Target, a bacterial DUF4177 domain-containing protein: MTKWEYTTAQFITHGLGNESGAAGLELALNQLGAEGWELVSSTLYHNVEAEQDVVLLYFKRPLPV

Starting minibinder, 91 residues: SKYENPLLINRRGGEITIKPQIAKPEKKLTEEEQKELFKEIRDELLKIVKSLKGKKFILEFPIKIDKDGNPVYKEYTFKSKKELLDFLKSL

Co-folded model of the target and the binder:
């Protein structure tokens, strides 16, 4: 039976709409992917006061046998 | 600030990994521009780290940008938030 481990991450940027924010998110996803993490779900939160986009990321990967 | 400095914070139990997400620049940065970028990253980290809670912190911090435009990171491990903050202040 496959068992899963999970991890969470926050990706924080001043704007996903700009190229650096979008490119940074791609880099973050690929870094976790290179460690075997599969993206399961994400949600976006914008903090108006701090002028930040926060992407909450939820990953899984198989536990070692 | 002059540069966009996205940040990835990854939590795994009581361990927190922090890595600035530096995209490849369109133009090569001079050594002076690189130092300015890293200083801005350090300053942003100081603001964000103060509110983080965790038992162990791993920081991947840029030390240079190579000739291909790829950031080169060095990994630092801290047993407390205080140690991490003291390190950032020393940069």
């Amino acid at each position: 039976m496959t068992k899963w481990e999970y991890t969470t991450a926050q990706f924080i940027t001043h704007g996903l709409g700009n190229e650096s924010g979008a490119a940074g998110l791609e880099l973050a996803l690929n870094q976790l992917g290179a460690e075997g993490w599969e993206l399961v779900s994400s949600t976006l939160y914008h903090n108006v006061e701090a002028e930040q986009d926060v992407v909450l990321l939820y990953f899984k990967r198989p536990l070692p046998v | 600030s002059k540069y966009e400095n996205p940040l990835l914070i990854n939590r795994r139990g009581g361990e927190i990994t922090i890595k600035p997400q530096i995209a490849k620049p369109e133009k090569k940065l001079t050594e002076e521009e690189q130092k300015e970028l890293f200083k801005e990253i350090r300053d942003e980290l100081l603001k964000i780290v103060k509110s983080l809670k965790g038992k162990k912190f791993i920081l991947e911090f840029p030390i240079k940008i190579d000739k291909d435009g790829n950031p080169v990171y060095k990994e630092y491990t801290f047993k407390s938030k205080k140690e991490l903050l003291d390190f950032l202040k020393s940069l």

The site is an exposed strand of the target, Thr7 to Thr13, and the neighbouring helix that carries Ser20, Gly24, Ala28 and Gln31. The binder's first strand pairs with it, the backbones of Leu7, Ile9 and Arg11 hydrogen-bonding to target Ile12, Gln10 and Thr8 respectively. All structures here are computed, and every verdict on binding is a prediction from scoring a modelled interface, not a measurement. Each design makes one change to the parent sequence, meaning the best so far.

## Design 1: Ile48→Leu

Ile48, in the binder's first helix, rests against target Ile12. With leucine there, the design scores far below the parent sequence. No reliable binding pose emerges, so the contacts cannot explain the cost of so modest a change.

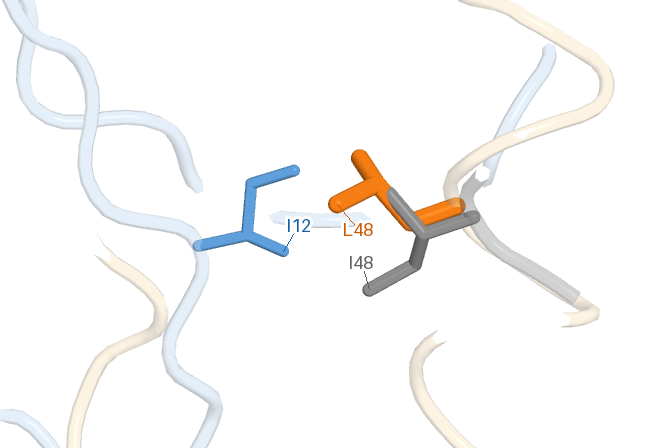
Ile48→Leu beside target Ile12, with the old side chain gray, the new one orange and the target blue. Throughout, dashed lines are the polar contacts of just the one model drawn; the text counts only contacts that most of the models share.

## Design 2: Lys19→Ile

Lys19, on the binder's second strand, lies against target Gln31 and hydrogen-bonds to it. Isoleucine leaves predicted affinity essentially unchanged, and the parent sequence stays. Ile19 only grazes Gln31, suggesting that the lysine's hydrogen bond contributes little.

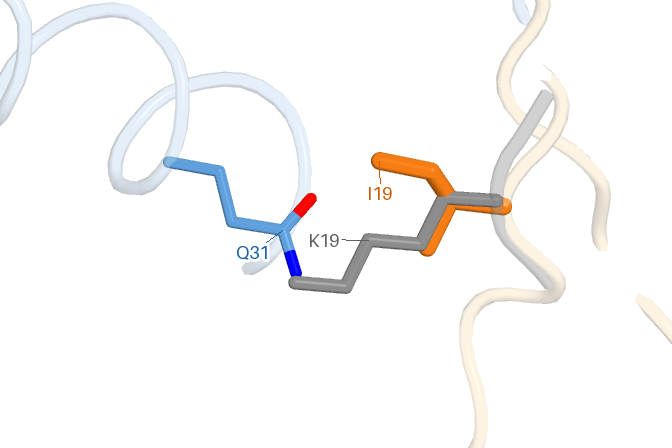
Lys19→Ile beside target Gln31.

## Design 3: Ile9→Ser

Binder Ile9 pairs through its backbone with target Gln10. Predicted affinity decreases sharply with serine, and the binder cannot be placed with confidence. Serine has the same backbone groups, so isoleucine's side chain probably helps hold the strand in position.

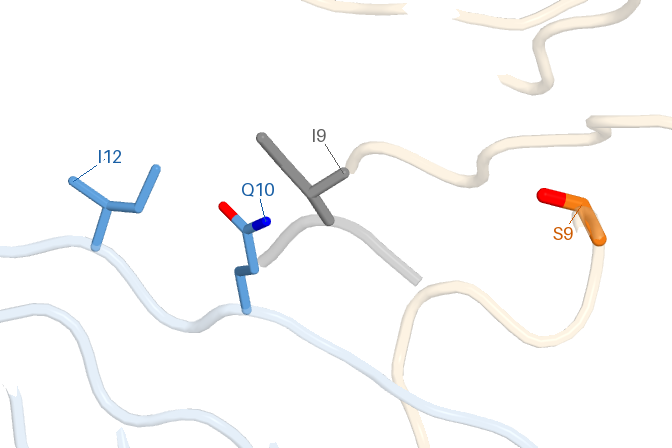
Ile9→Ser laid onto the earlier design's pose, with target Gln10 and Ile12.

## Design 4: Arg11→Leu

The backbone of binder Arg11 hydrogen-bonds to target Thr7 and Thr8. The leucine design is far inferior by the score and yields no convincing complex. Those bonds do not require arginine, which leaves the cause unclear.

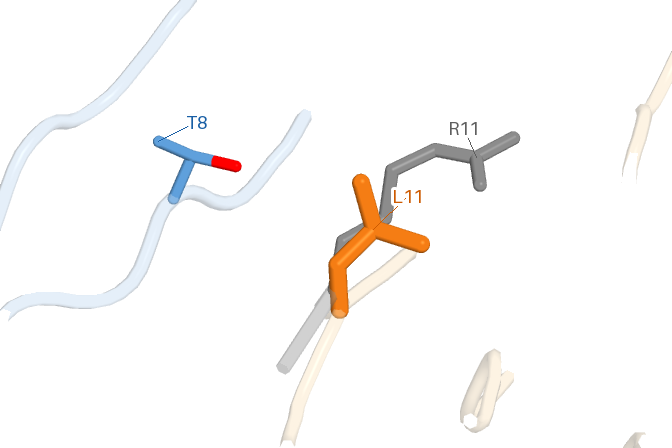
Arg11→Leu beside target Thr8.

## Design 5: Glu44→Lys

Glu44, in the binder's first helix, just brushes target His14. Reversing its charge scores about level with the parent sequence, so glutamate stays. Lys44 makes only glancing contact with target Ile12 and Gln52, as befits a peripheral position.

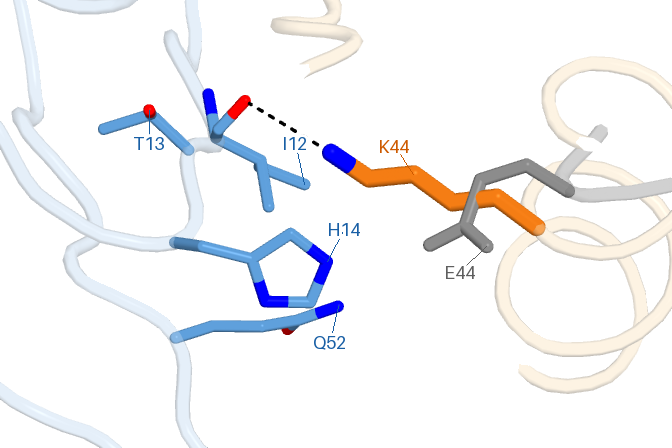
Glu44→Lys with target Ile12, Thr13, His14 and Gln52.

## Design 6: Gln21→Asp

From a binder loop, Gln21 nestles against target Phe11, Gly24 and Ala28, hydrogen-bonding to the Ala28 backbone and to Gln31. Aspartate underperforms badly in silico, and its pose is uncertain. A shorter, charged side chain that cannot donate hydrogen bonds is probably ill suited to this largely nonpolar patch.

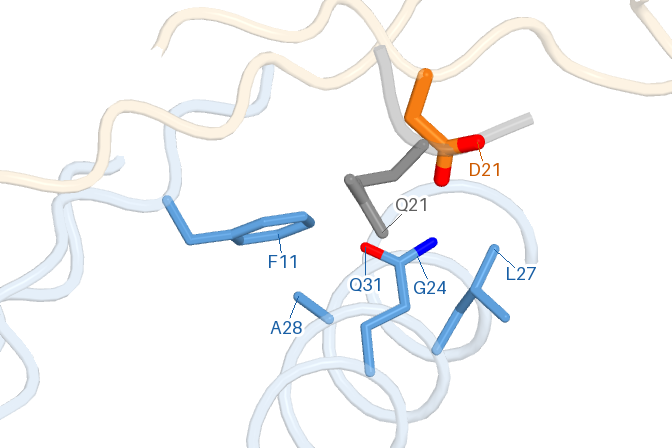
Gln21→Asp with target Phe11, Gly24, Leu27, Ala28 and Gln31.

## Design 7: Gly54→Ala

Gly54 sits in a binder loop with no persistent target contact. Predicted affinity increases with alanine, and this design becomes the parent sequence. Ala54 makes no lasting contact either, so the effect seems indirect, perhaps through a less flexible loop.

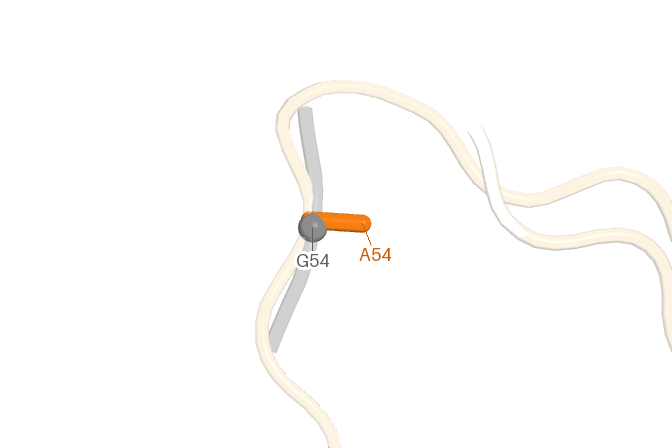
Gly54→Ala, with no target residue near enough to draw.

## Design 8: Ile48→Leu

In the Ala54 background, binder Ile48 still meets target Ile12. Leucine scores below the parent sequence. It keeps that contact, while binder Glu4 trades its hold on target Asn18 for contact with His14. The altered branching may be disturbing the fit nearby.

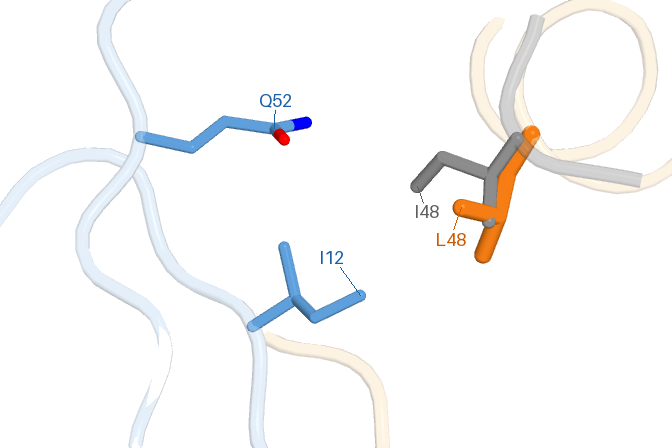
Ile48→Leu with target Ile12 and Gln52.

## Design 9: Pro6→Phe

Pro6, just before the binder's first strand, leans on target Phe11. Phenylalanine is expected to reduce affinity greatly. The new ring reaches target Ser20, Gly21 and Gly24 as well as Phe11, but binder Gln21 loses contact with Phe11 and Gly24. Its bulk likely crowds the neighbours, and proline's backbone restraint is gone.

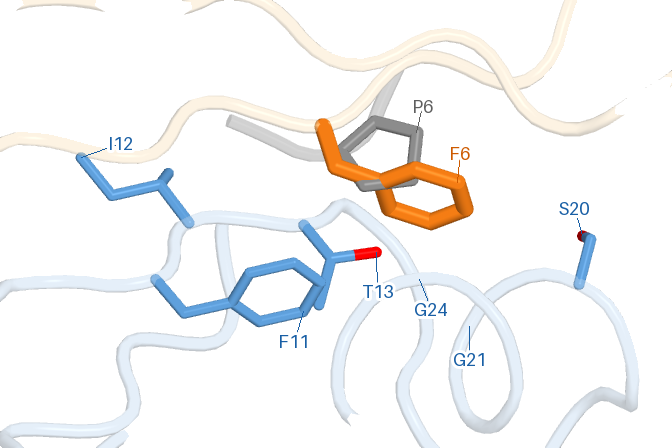
Pro6→Phe with target Phe11, Ser20, Gly21 and Gly24.

## Design 10: Ile9→Val

This change trims a carbon from binder Ile9, the backbone partner of target Gln10. The design scores far below the parent sequence. The pairing survives, though binder Glu4 lets go of target Asn18. Local contacts offer little explanation; the full side chain may help seat the strand.

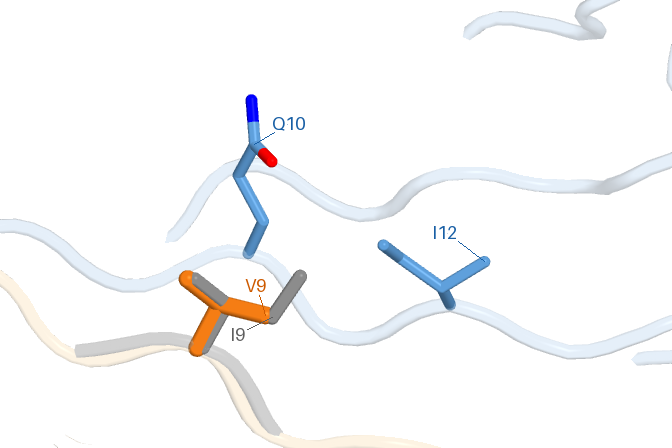
Ile9→Val with target Gln10 and Ile12.

## Design 11: Glu4→Lys

In the parent sequence, loop residue Glu4 hydrogen-bonds to target Asn18 and the Gly15 backbone, and touches Ser20. With lysine, predicted affinity decreases steeply. Lys4 finds no stable partner, the binder shifts, and its Ile48 leaves target Ile12. This part of the target apparently prefers a hydrogen-bond acceptor.

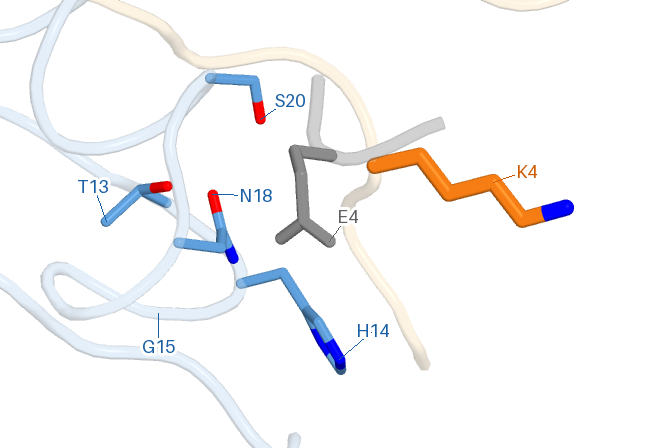
Glu4→Lys with target Thr13, His14, Gly15, Asn18 and Ser20.

## Design 12: Leu8→Ile

Leu8 reaches from the binder's first strand to target Ala28. Its isomer is much inferior by the score. Ile8 touches both Ala28 and Phe11, but binder Lys19 no longer lies against target Gln31, and Glu4 releases target Asn18. Branching next to the backbone may change how the strand sits against the helix.

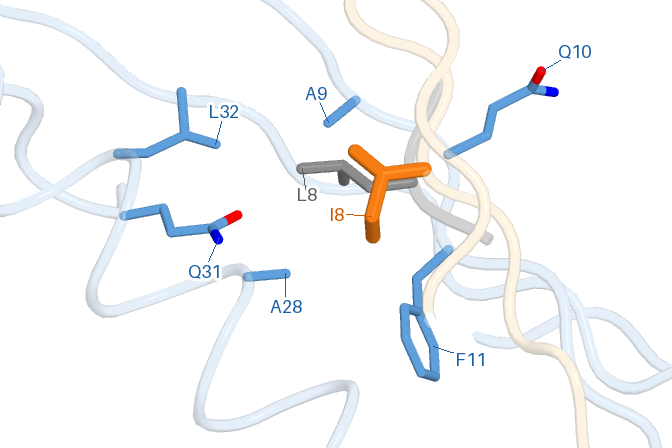
Leu8→Ile with target Phe11, Ala28, Gln31 and Leu32.

## Design 13: Gln21→Arg

Binder Gln21 bridges target Phe11 and the helix at Gly24, Ala28 and Gln31. Arginine underperforms heavily in silico. It still hydrogen-bonds to Gln31 but lies on target Leu27, giving up glutamine's other contacts. Taken with aspartate, this suggests that the spot suits a neutral amide of glutamine's length.

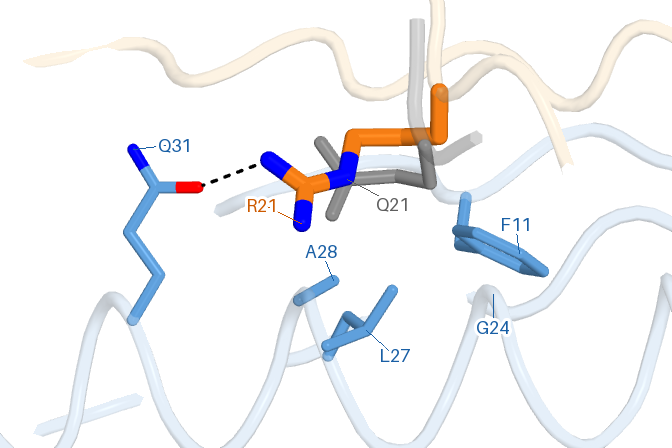
Gln21→Arg with target Phe11, Gly24, Leu27, Ala28 and Gln31.

## Design 14: Glu4→Asp

Binder Glu4, which engages target Gly15, Asn18 and Ser20, is shortened by one carbon while keeping its charge. The design outperforms the parent sequence in silico and replaces it, carrying both Asp4 and Ala54. Asp4 hydrogen-bonds to target Thr13 and Ser20 and to the backbones of His14 and Gly21. The shorter reach seems to centre the carboxylate among these donors, with less flexibility to lose on binding.

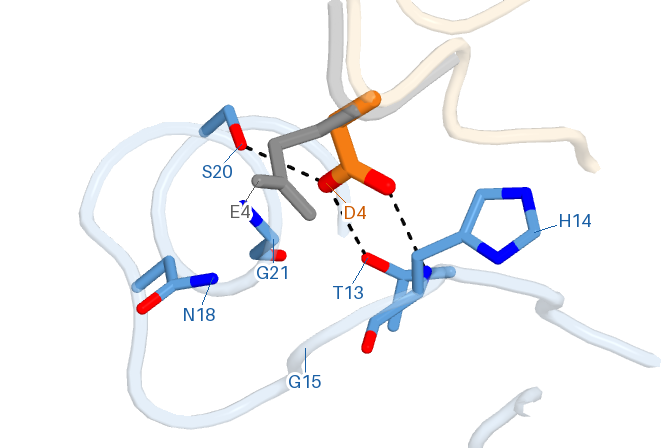
Glu4→Asp with target Thr13, His14, Gly15, Asn18, Ser20 and Gly21.

## Design 15: Ile9→Val

With Asp4 in place, binder Ile9 still pairs with target Gln10. Valine is expected to reduce affinity substantially. It loses that pairing and contacts target Ala9 and Leu32 instead. The strand appears to have slipped, which fits a positioning role for isoleucine.

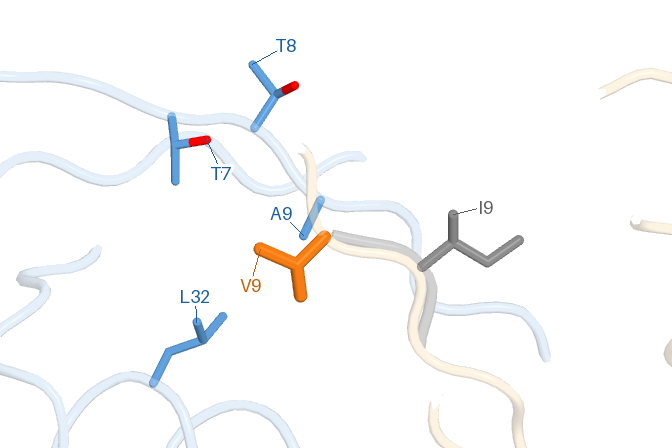
Ile9→Val, the old binder laid onto the new pose, with target Thr7, Thr8, Ala9 and Leu32.

## Design 16: Pro6→Phe

Binder Pro6, now close to Asp4, remains against target Phe11. Phenylalanine scores far below the parent sequence. The ring extends over target Ser20 and Gly21, and Asp4 loses its hydrogen bonds to target Thr13, His14 and Gly21. Once more, the added bulk seems to displace more useful interactions.

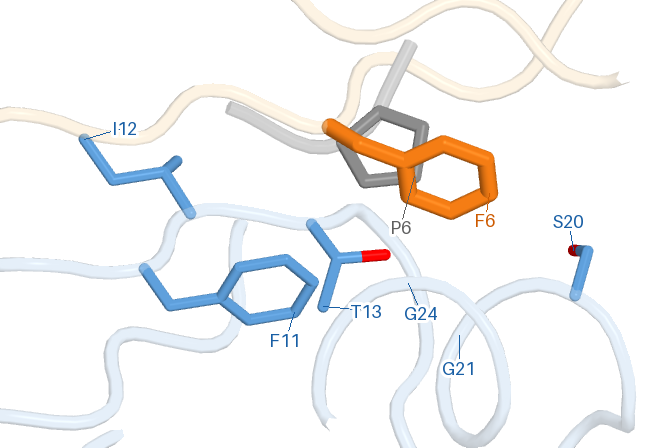
Pro6→Phe with target Phe11, Thr13, Ser20 and Gly21.

## Design 17: Ile48→Leu

Binder Ile48, still against target Ile12, now changes in the presence of Asp4 and Ala54. Predicted affinity holds roughly steady, and isoleucine is kept. Leu48 preserves the contact, though binder Glu44 loses a hydrogen bond to target Gln52. The penalty has faded with each new parent sequence, perhaps because a better-anchored binder absorbs small differences in shape.

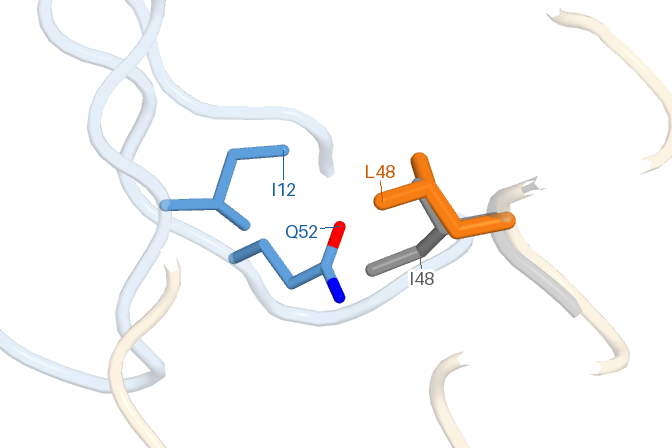
Ile48→Leu with target Ile12 and Gln52.

## Design 18: Leu8→Ala

Binder Leu8, which rests on target Ala28, is cut back to a methyl group. By the score, the result is far inferior. No dependable pose is found, plausibly because alanine cannot span the gap to the target helix.

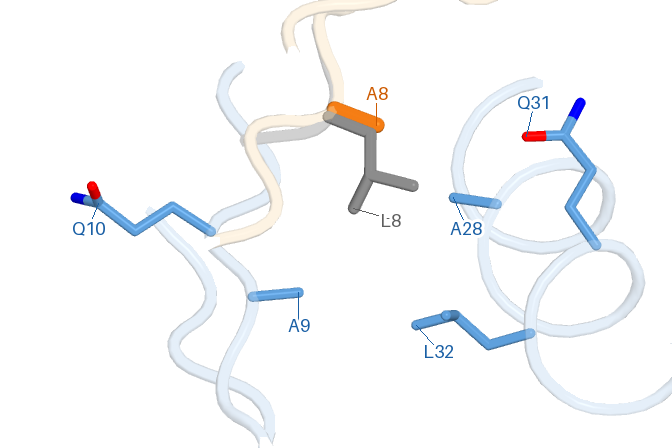
Leu8→Ala with target Ala9, Gln10, Ala28, Gln31 and Leu32.

## Design 19: Leu8→Phe

An aromatic ring replaces binder Leu8 opposite target Ala28. Predicted affinity decreases, though less than with alanine. Phe8 contacts target Ala9, Phe11, Ala28 and Leu32, but binder Gln21 loses its hydrogen bond to Ala28, and Lys19 comes away from target Gln31. The ring probably overfills the space.

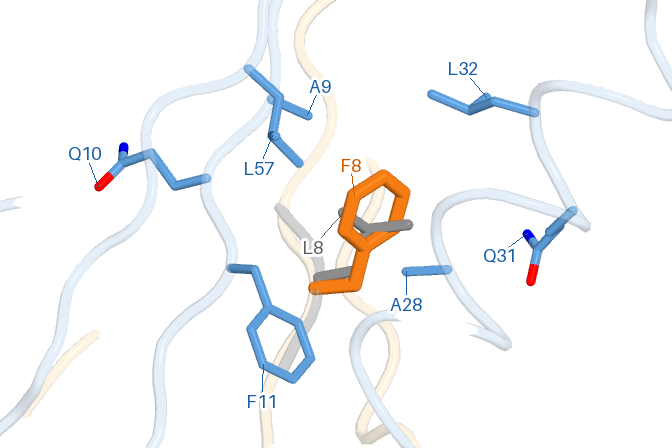
Leu8→Phe with target Ala9, Phe11, Ala28, Gln31 and Leu32.

## The resulting binder

Design 14, carrying Glu4→Asp and Gly54→Ala, is the best overall and scores far above the start, with a confidently modelled interface: SKYDNPLLINRRGGEITIKPQIAKPEKKLTEEEQKELFKEIRDELLKIVKSLKAKKFILEFPIKIDKDGNPVYKEYTFKSKKELLDFLKSL

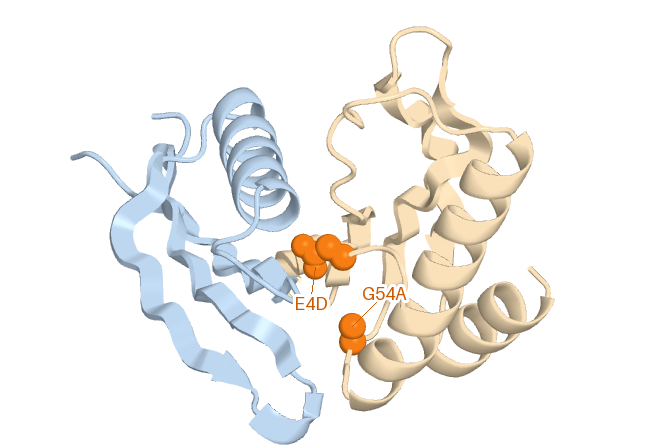
The final complex, target pale blue and binder pale orange, with binder Asp4 and Ala54 as orange spheres.

## What this target wants

The predictions favor a binder strand whose residues 7, 9 and 11 pair with target Ile12, Gln10 and Thr8. Although these are backbone bonds, side chains matter: Ile9 is preferred to valine or serine, and Arg11 to leucine.

Around that strand, the models favor a short acidic residue at binder position 4, accepting hydrogen bonds from target Thr13, His14, Ser20 and Gly21. They also favor a compact Pro6 on target Phe11, a medium-sized Leu8 on target Ala28, and a neutral Gln21 linking the target's strand and helix. An aliphatic residue at position 48 covers target Ile12, with isoleucine the safer choice. Alanine is preferred to glycine at 54, outside the interface, while positions 19 and 44 tolerate the changes tried.

The predictions argue against lysine at binder position 4, either charge at 21, a smaller or differently branched residue at 8, and phenylalanine at 6 or 8. On this surface, a side chain that touches more of the target often does so at its neighbours' expense.